Side-chain changes in an antibody Fv against a Shewanella HPt domain-containing protein

The target is an HPt domain-containing protein from Shewanella: MDTKSIINNELTLALSTFFEQYSQEQQLRLRSTLIAELQRLRLELEKCESNDCFKALTHQFVGIARYLQLKNTVPMANSCDQEQLKHQLSDLLNAVMDYVNER

The starting Fv, numbered sequentially along its heavy (H:) and light (L:) chains, is: VH: QVQLVQSGAEVKKPGSSVKVSCKASGGIFLIYFIHWVRQAPGQGLEWMGIIDPLLGITYYNQRFKGRVTITADESTSTAYMELSSLRSEDTAVYYCARSSAFTPGGGPLDVWGQGTLVTVSS VL: DIVMTQTPLSLSVTPGQPASISCRSSQSLVDSIGELLLHWYLQKPGQSPQLLIYEASRRASGVPDRFSGSGSGTDFTLKISRVEAEDVGVYYCMQTLQRTYTFGQGTKLEIK

In silico complex, binder last:
């Protein structure tokens, strides 16, 4: 099992734990909201050409990770370079897009 | 672009109530907290309370002694603040403002409404 | 409630000169993860407040780099490296560590 598969399994479990505290209707709207915000961050990170810009986008991504209670993602994001942050952002976005309530 | 648009100015008599609306446009309503802040003429800013529009949970500044009620209507992306038992010292500009659910604590107020003047006079 | 005390309450500055505004809190504004929950706003004449600095030192989007914030624990400073005419108004600090959230009294900045 490679590192990406382990991270994706941990993201799926964390997202399930987070979303289960909300109603089905709230989950749908919150998921849609999170996808839109993560897509905005991805686009801004692609256009980012300064260290100040990169620090600001890192801070926003860390805020989302804390909101979702992603304990492993927060320390990892704070130590990322720009390419590593792009990968973490894509992993989280894909996990949110793929989220299904298994109950 | 995100905007918070408030209802228009009001003139009220002592003892009555006022309800000010705050409509969010151009953004996402559910991941922002809505705060209410007032400013009496020539005075500073006073925080009144907050609502989480997703959960409907509120917290109020106890200086208002239960006179403030904050509500939200998710379907119209509108928050409301009602202040009851009005007194002349309640004459102020009332602002709504938002903070991100993604920031620690209550977060900074990154977008403000234009303000609503409420005048309480006999 | 956490009391926020600003000094000075009024400041008159020659254009192009620096300005410094202090904000002091009655208790530490460091949260459990080490962030400083102190924010600065500018209210220009006749306008709503606007966010300048959040979490003590982070500039809000669109805020010029002549504005900077610093501080730790209970003592915070907003600095303007070169004051411009558009900087006039009232500056407020705000804590969001503990509800009820509170503002400082405001510092009025004028051009002389």
């Amino acid at each position: 099992m490679d590192t990406k598969s382990i991270i994706n399994n941990e993201l799926t479990l964390a997202l399930s734990t987070f979303f289960e505290q909300y109603s089905q209707e709230q989950q749908l709207r919150l998921r849609s909201t999170l996808i839109a915000e993560l897509q905005r961050l991805r686009l801004e990170l692609e256009k980012c050409e300064s260290n100040d810009c990169f620090k600001a986008l890192t801070h926003q991504f860390v805020g989302i990770a804390r909101y979702l209670q992603l304990k492993n993602t927060v320390p990892m994001a704070n130590s990322c370079d720009q390419e590593q942050l792009k990968h973490q952002l894509s992993d989280l976005l894909n996990a949110v897009m793929d989220y299904v309530n298994e109950r | 672009q995100v905007q918070l648009v408030q209802s228009g100015a009001e003139v009220k008599k002592p003892g009555s109530s006022v309800k000010v609306s705050c409509k969010a446009s151009g953004g996402i309503f559910l991941i922002y907290f809505i705060h209410w802040v007032r400013q009496a003429p020539g005075q500073g800013l006073e925080w009144m309370g907050i609502i989480d529009p997703l959960l409907g949970i509120t917290y109020y500044n106890q200086r208002f002694k239960g006179r403030v009620t904050i509500t939200a209507d998710e379907s119209t992306s509108t928050a409301y603040m009602e202040l009851s038992s009005l007194r002349s010292e309640d004459t102020a500009v009332y602002y709504c403002a938002r903070s991100s659910a993604f920031t620690p604590g209550g977060g900074p107020l990154d977008v403000w409404g234009q303000g609503t003047l409420v005048t309480v006079s006999s | 409630d956490i009391v926020m005390t600003q000094t000075p309450l009024s400041l008159s500055v020659t254009p192009g000169q620096p300005a410094s505004i202090s904000c002091r809190s009655s208790q530490s504004l460091v949260d459990s993860i080490g962030e400083l929950l102190l924010h600065w706003y500018l209210q220009k004449p006749g306008q709503s407040p606007q966010l300048l600095i959040y979490e003590a030192s982070r500039r809000a989007s669109g805020v010029p780099d002549r504005f900077s914030g610093s501080g730790s624990g209970t003592d915070f400073t907003l600095k303007i490296s070169r004051v411009e005419a558009e900087d006039v108004g009232v500056y407020y600090c705000m804590q969001t560590l503990q509800r009820t959230y509170t503002f400082g009294q405001g510092t009025k900045l004028e051009i002389k």

Every structure and binding outcome here is predicted from a model of the interface, and none is measured.

H:Ser100, in CDR-H3, has no steady contact with the target. What does H:S100Y do?

Result: Predicted affinity rises sharply, and the change is kept. H:Tyr100 hydrogen-bonds to and lies against Glu37 on a target helix, probably because its ring carries a hydroxyl farther than serine can. The pose also shifts, trading several packing contacts for backbone hydrogen bonds between CDR-H2 and target Arg29.

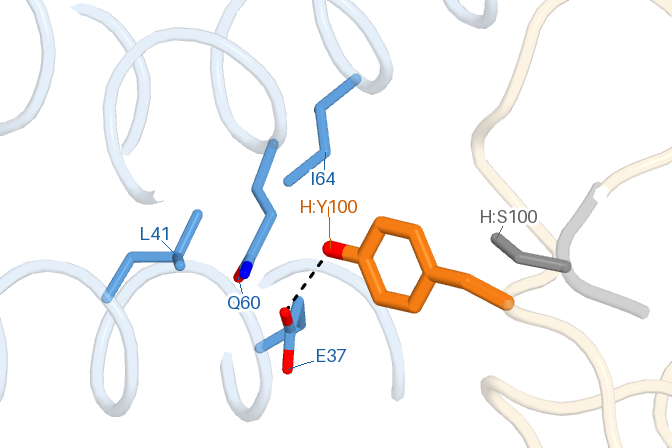
H:S100Y, with the old side chain in gray, the new one in orange, and target Glu37, Leu41, Gln60 and Ile64 in blue. Throughout, dashed lines are the polar contacts of just the one model drawn; a bond that most other predictions lack is treated as absent in the text.

Framework residue L:Tyr54 grazes target His59. How does L:Y54H compare with the best design so far?

Result: The change is computed to be unfavorable, so tyrosine stays. Histidine makes no lasting contact, and the backbone hydrogen bond between H:Pro53 and target Arg29 disappears. The larger ring may help seat the antibody.

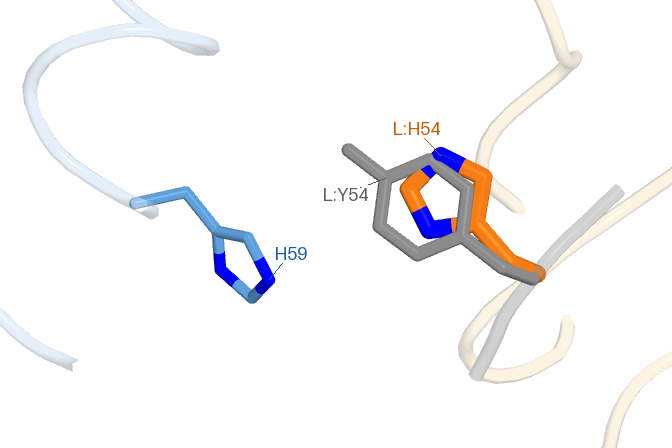
L:Y54H beside target His59.

H:Thr58, in CDR-H2, does not engage the target. Does H:T58Q make a difference?

Result: Predicted affinity is about the same, and threonine stays. Glutamine finds no partner either, presumably because the position lies too far away.

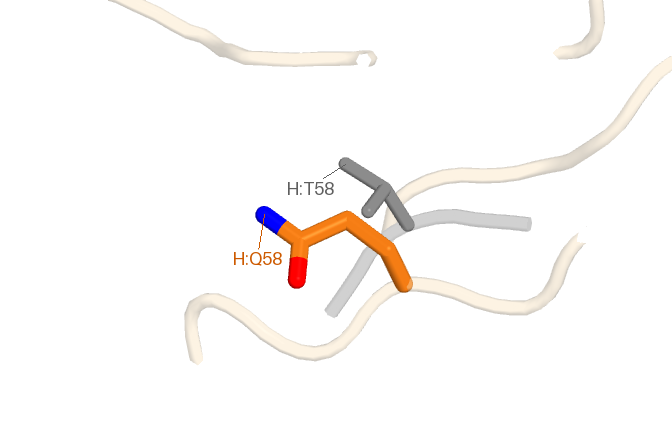
H:T58Q, with no target residue near enough to draw.

L:Ile33, in CDR-L1, rests against target Arg66. What follows from L:I33W?

Result: Predicted affinity rises, making this the best design so far. Tryptophan keeps the Arg66 contact and reaches target Val74. A broad aromatic face probably covers the long arginine side chain better than branched isoleucine does.

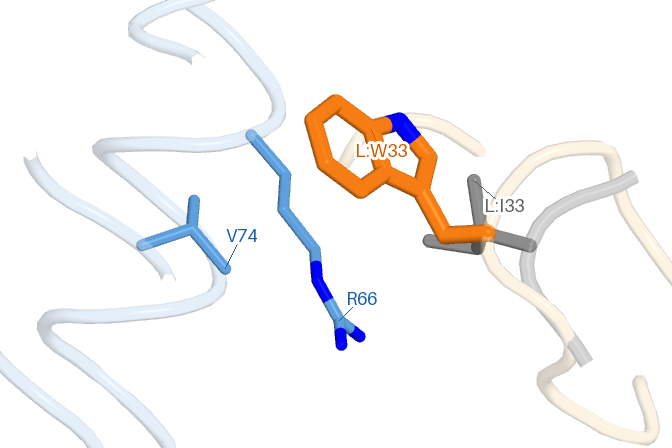
L:I33W with target Arg66 and Val74.

H:Phe102, in CDR-H3, sits among the target's helical residues Thr33, Leu34, Glu37 and Tyr67. How does H:F102L fare?

Result: The change is computed to be neutral and is not adopted. Leucine still meets Leu34, Glu37 and Tyr67, while H:Tyr100 gains a hydrogen bond to target Gln60. A sizable nonpolar group seems sufficient here, even without a ring.

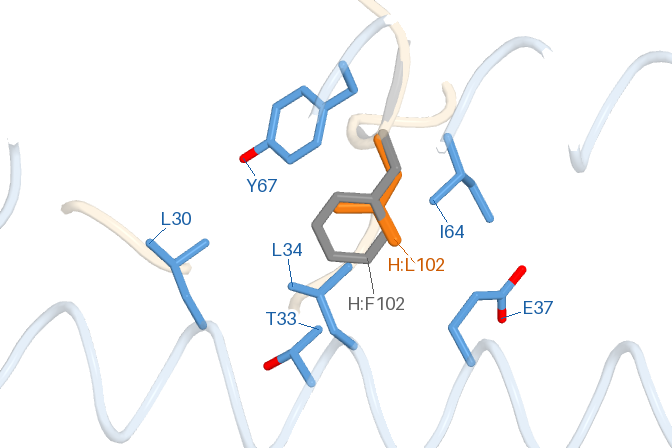
H:F102L among target Leu30, Thr33, Leu34, Glu37, Ile64 and Tyr67.

Next door, H:Ala101 brushes target Tyr67. What happens with H:A101L?

Result: Predicted affinity falls, so alanine remains. Leucine touches Tyr67 just as lightly, and L:Arg58 loses its hydrogen bond to target His59, although other contacts form. The contacts do not clearly explain the drop.

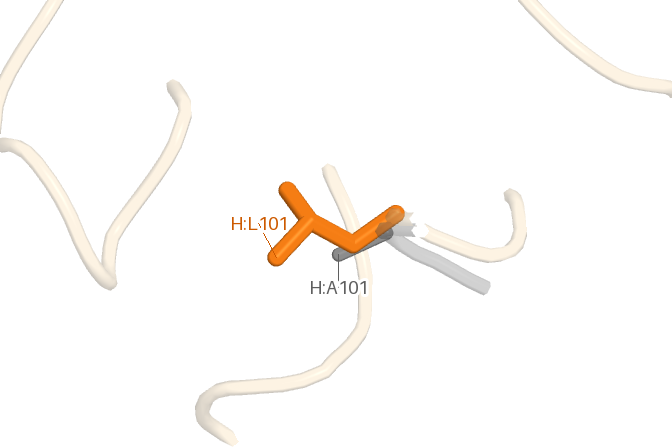
H:A101L, with no target residue within drawing range.

H:Tyr100 hydrogen-bonds to target Glu37 and presses against it. What is the effect of H:Y100N?

Result: This is computed to be strongly unfavorable, and tyrosine is retained. Asparagine has no steady contact with the target. Its amide can donate hydrogen bonds, but like serine it is probably too short to reach the carboxylate.

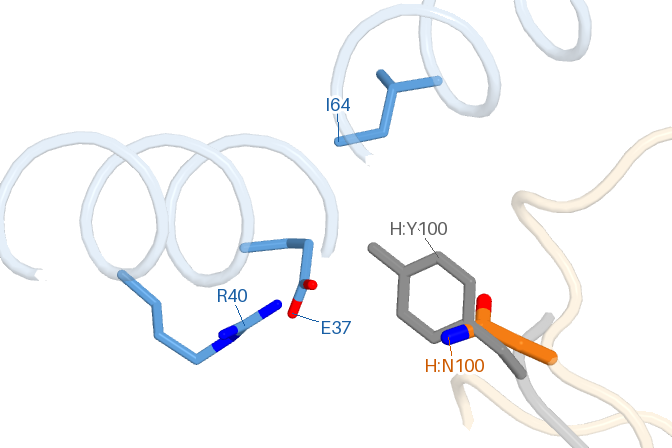
H:Y100N with target Glu37, Arg40 and Ile64.

What happens when H:F102V puts valine in place of the ring lying against target Thr33, Leu34, Glu37 and Tyr67?

Result: Predicted affinity falls steeply, and the design is set aside. The pose shifts, valine only skims target Gly63 and Arg66, and H:Tyr100 loses its packing against Glu37. Shorter than leucine and branched nearer the backbone, valine seems unable to fill the site.

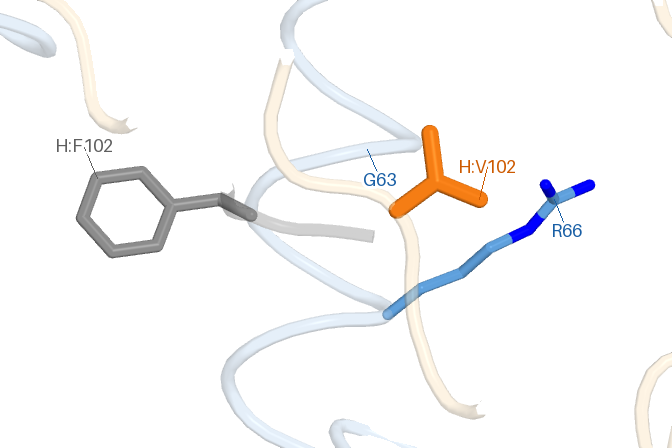
H:F102V near target Gly63 and Arg66, with the old binder laid onto the new pose.

H:F102W puts a larger ring at the same position, where phenylalanine meets those same target residues. How does it compare?

Result: The change is computed to be unfavorable, so phenylalanine stays. Tryptophan contacts target Thr33, Leu34, Ile64 and Tyr67 but misses Glu37. The site appears to admit the bulkier indole only with a poorer fit.

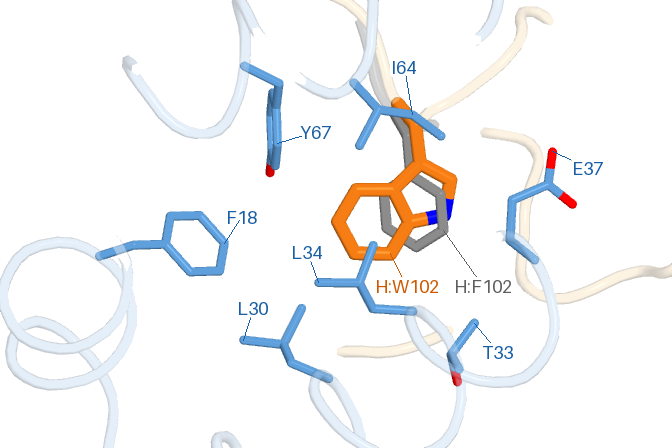
H:F102W among target Phe18, Leu30, Thr33, Leu34, Glu37, Ile64 and Tyr67.

H:Ile31, in CDR-H1, makes glancing contact with target Thr33 and Glu37. What does H:I31S do?

Result: Predicted affinity rises, and serine is carried forward. It hydrogen-bonds to Glu37 and fits against it, H:Ile28 settles onto target Ala36 and Glu37, and H:Pro53 regains its backbone hydrogen bond with target Arg29. A small hydroxyl side chain likely suits the carboxylate better than a hydrocarbon does, and may let the loop approach more closely.

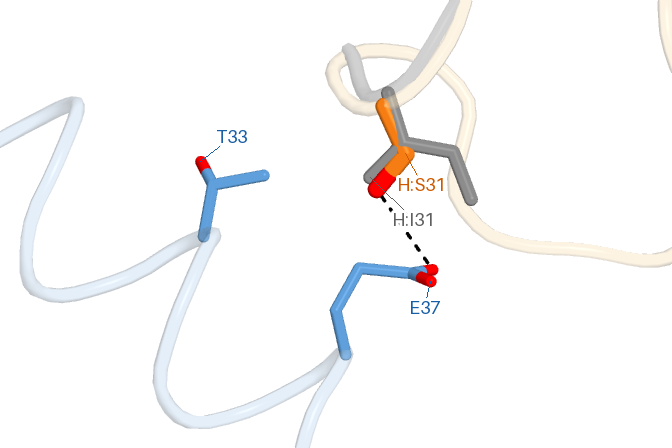
H:I31S beside target Thr33 and Glu37.

In the best design so far, L:Trp33 leans on target Arg66. How does L:W33F fare?

Result: Predicted affinity holds level, and tryptophan stays. Phenylalanine also lies against Arg66, suggesting that either aromatic face will serve.

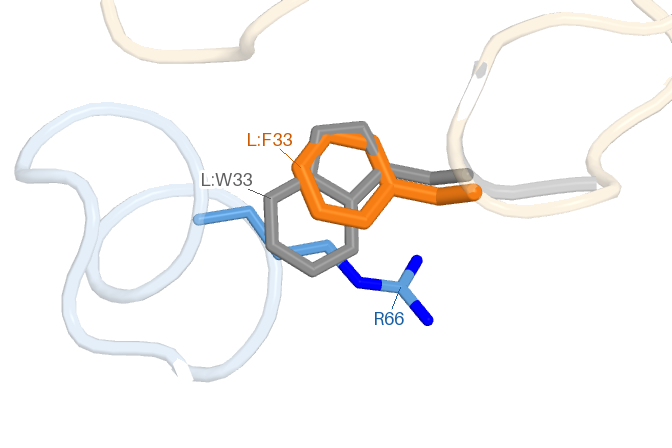
L:W33F beside target Arg66.

H:Pro104, in CDR-H3, sits against target Gly63 and Arg66. What comes of H:P104V?

Result: The change is computed to make little difference and is not kept. Valine retains the Arg66 contact but not the one with Gly63, so proline's ring does not appear essential.

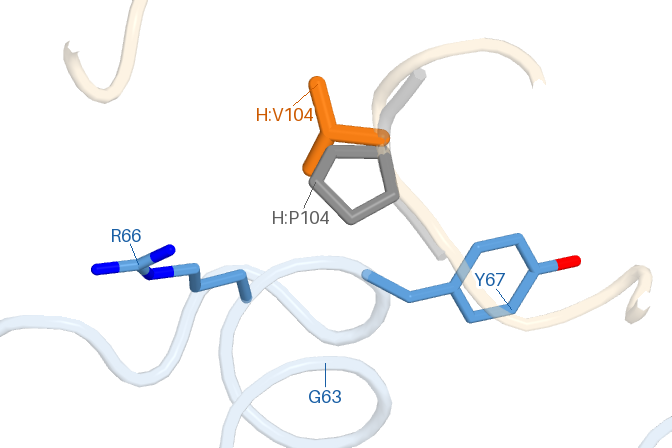
H:P104V with target Gly63, Arg66 and Tyr67.

H:Phe33, in CDR-H1, has no consistent partner on the target. What does introducing a negative charge with H:F33D do?

Result: Predicted affinity hardly moves, and phenylalanine remains. Aspartate also stays out of contact, which probably explains why such different chemistry is tolerated.

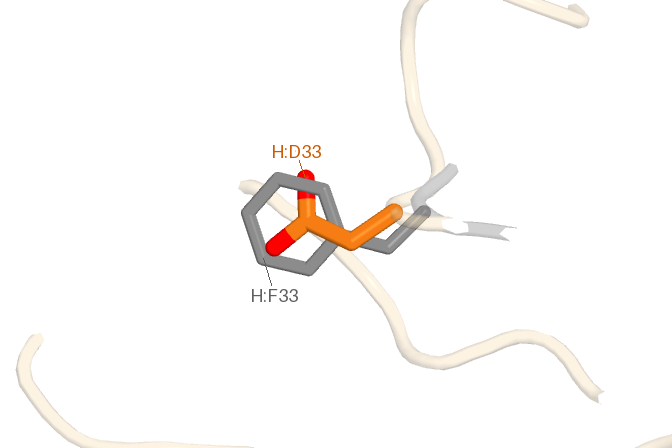
H:F33D, with no target residue close enough to show.

What if the same unengaged phenylalanine becomes an uncharged amide, through H:F33N?

Result: This too is computed to be neutral and is not adopted. Asparagine makes no steady contact, and a new backbone hydrogen bond between H:Leu55 and target Gln26 brings no evident benefit.

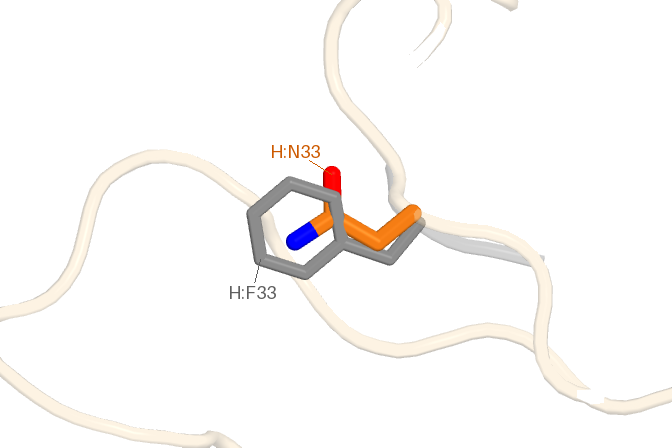
H:F33N, with no target residue near enough to appear.

H:F102D swaps the ring touching target Thr33, Leu34, Glu37 and Tyr67 for a carboxylate. How does the design respond?

Result: Predicted affinity falls sharply, and the change is rejected. The model cannot place this design reliably on the target, so its contacts are unknown. Aspartate probably both removes nonpolar packing and brings a negative charge close to Glu37.

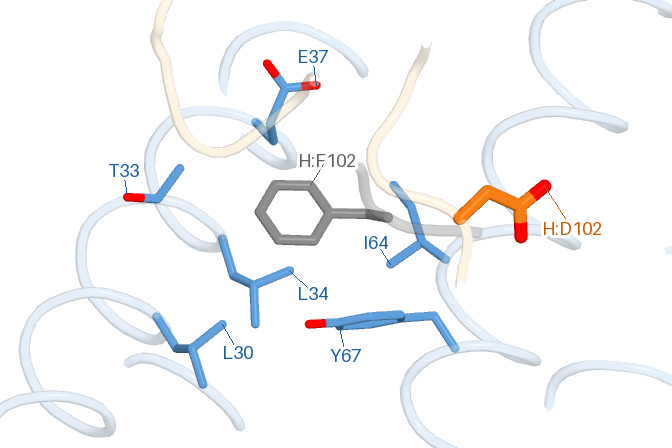
H:F102D laid onto the earlier design's pose, among target Leu30, Thr33, Leu34, Glu37, Ile64 and Tyr67.

H:Thr103, in CDR-H3, lightly touches target Gly63 and Tyr67. What does removing its methyl group with H:T103S do?

Result: Predicted affinity is essentially unchanged, and threonine stays. Serine loses those faint contacts, which presumably contribute little, while the neighboring residues adjust their packing.

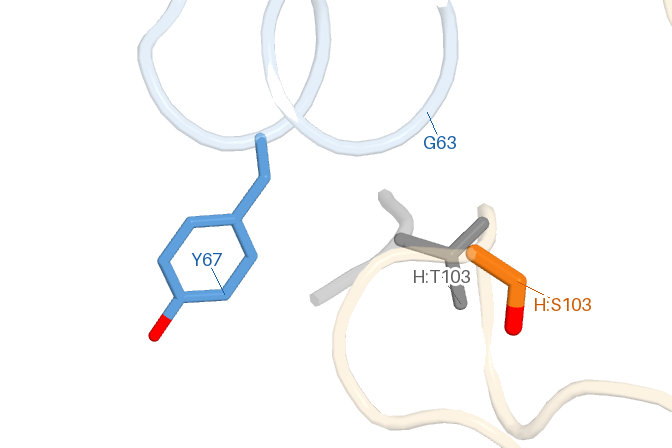
H:T103S near target Gly63 and Tyr67.

L:Glu35, in CDR-L1, forms a salt bridge with target Arg66. How does L:E35W compare?

Result: The two designs are computed to bind about equally, so glutamate remains. Tryptophan spreads across target His59, Val62, Gly63 and Arg66, and the backbones of H:Phe102 and target Ile64 form a hydrogen bond. These gains may offset the lost salt bridge.

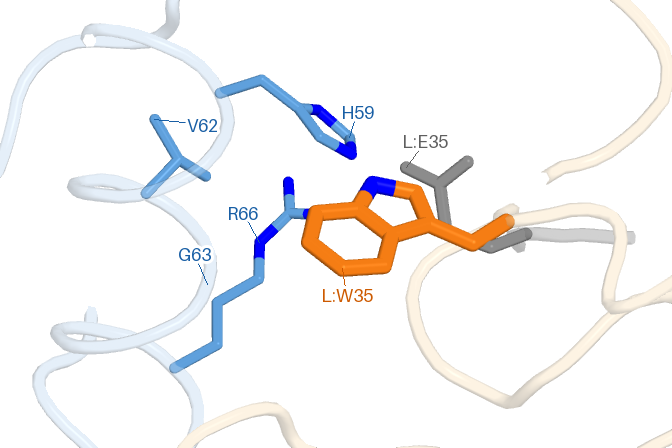
L:E35W with target His59, Val62, Gly63 and Arg66.

H:Tyr100 offers target Glu37 both packing and a hydrogen bond. What happens with the nonpolar replacement H:Y100I?

Result: The change is computed to be highly unfavorable, and tyrosine is kept. Isoleucine scarcely reaches Glu37, and H:Ser31 loses its packing there too. Taken with serine and asparagine, this suggests that the position needs tyrosine's reach, probably along with its hydroxyl.

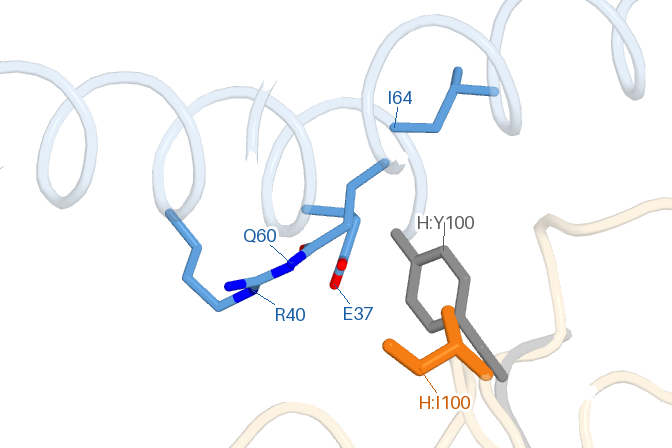
H:Y100I with target Glu37, Arg40, Gln60 and Ile64.

The best design overall is H:I31S + H:S100Y + L:I33W, with a confidently modeled interface and a predicted affinity far above that of the start: VH: QVQLVQSGAEVKKPGSSVKVSCKASGGIFLSYFIHWVRQAPGQGLEWMGIIDPLLGITYYNQRFKGRVTITADESTSTAYMELSSLRSEDTAVYYCARSYAFTPGGGPLDVWGQGTLVTVSS VL: DIVMTQTPLSLSVTPGQPASISCRSSQSLVDSWGELLLHWYLQKPGQSPQLLIYEASRRASGVPDRFSGSGSGTDFTLKISRVEAEDVGVYYCMQTLQRTYTFGQGTKLEIK

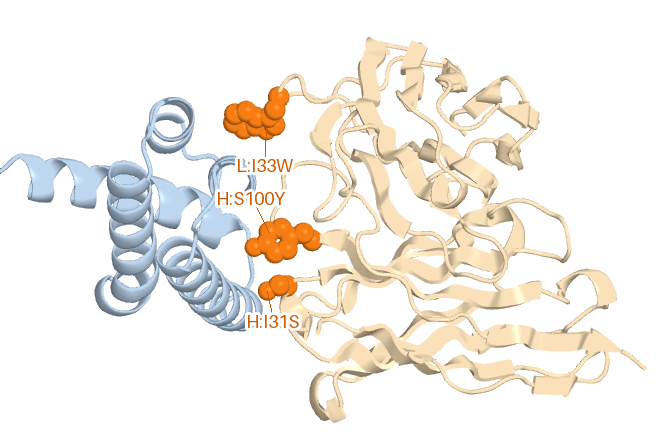
The final complex, with the target in pale blue, the binder in pale orange and the side chains changed from the start as orange spheres.

The predictions favor a binder that meets target Glu37 with hydroxyl groups, from a long aromatic H:Tyr100 and a small H:Ser31. Beside them, the site around target Leu34 and Tyr67 prefers a nonpolar side chain of matching size at H:102, either phenylalanine or leucine. Target Arg66 is best served by an aromatic residue at L:33, with either a salt-bridging glutamate or a broad tryptophan at L:35. The modeled interface also includes contacts from positions left unvaried: CDR-H2 and H:Glu74 around target Arg29, and L:Glu55 and L:Arg58 at target His59.

The predictions weigh most heavily against serine, asparagine or isoleucine at H:100 and valine or aspartate at H:102. They also disfavor extra bulk from leucine at H:101 or tryptophan at H:102, as well as histidine at L:54. The changes tried at H:33, H:58, H:103 and H:104 leave predicted affinity about where it was.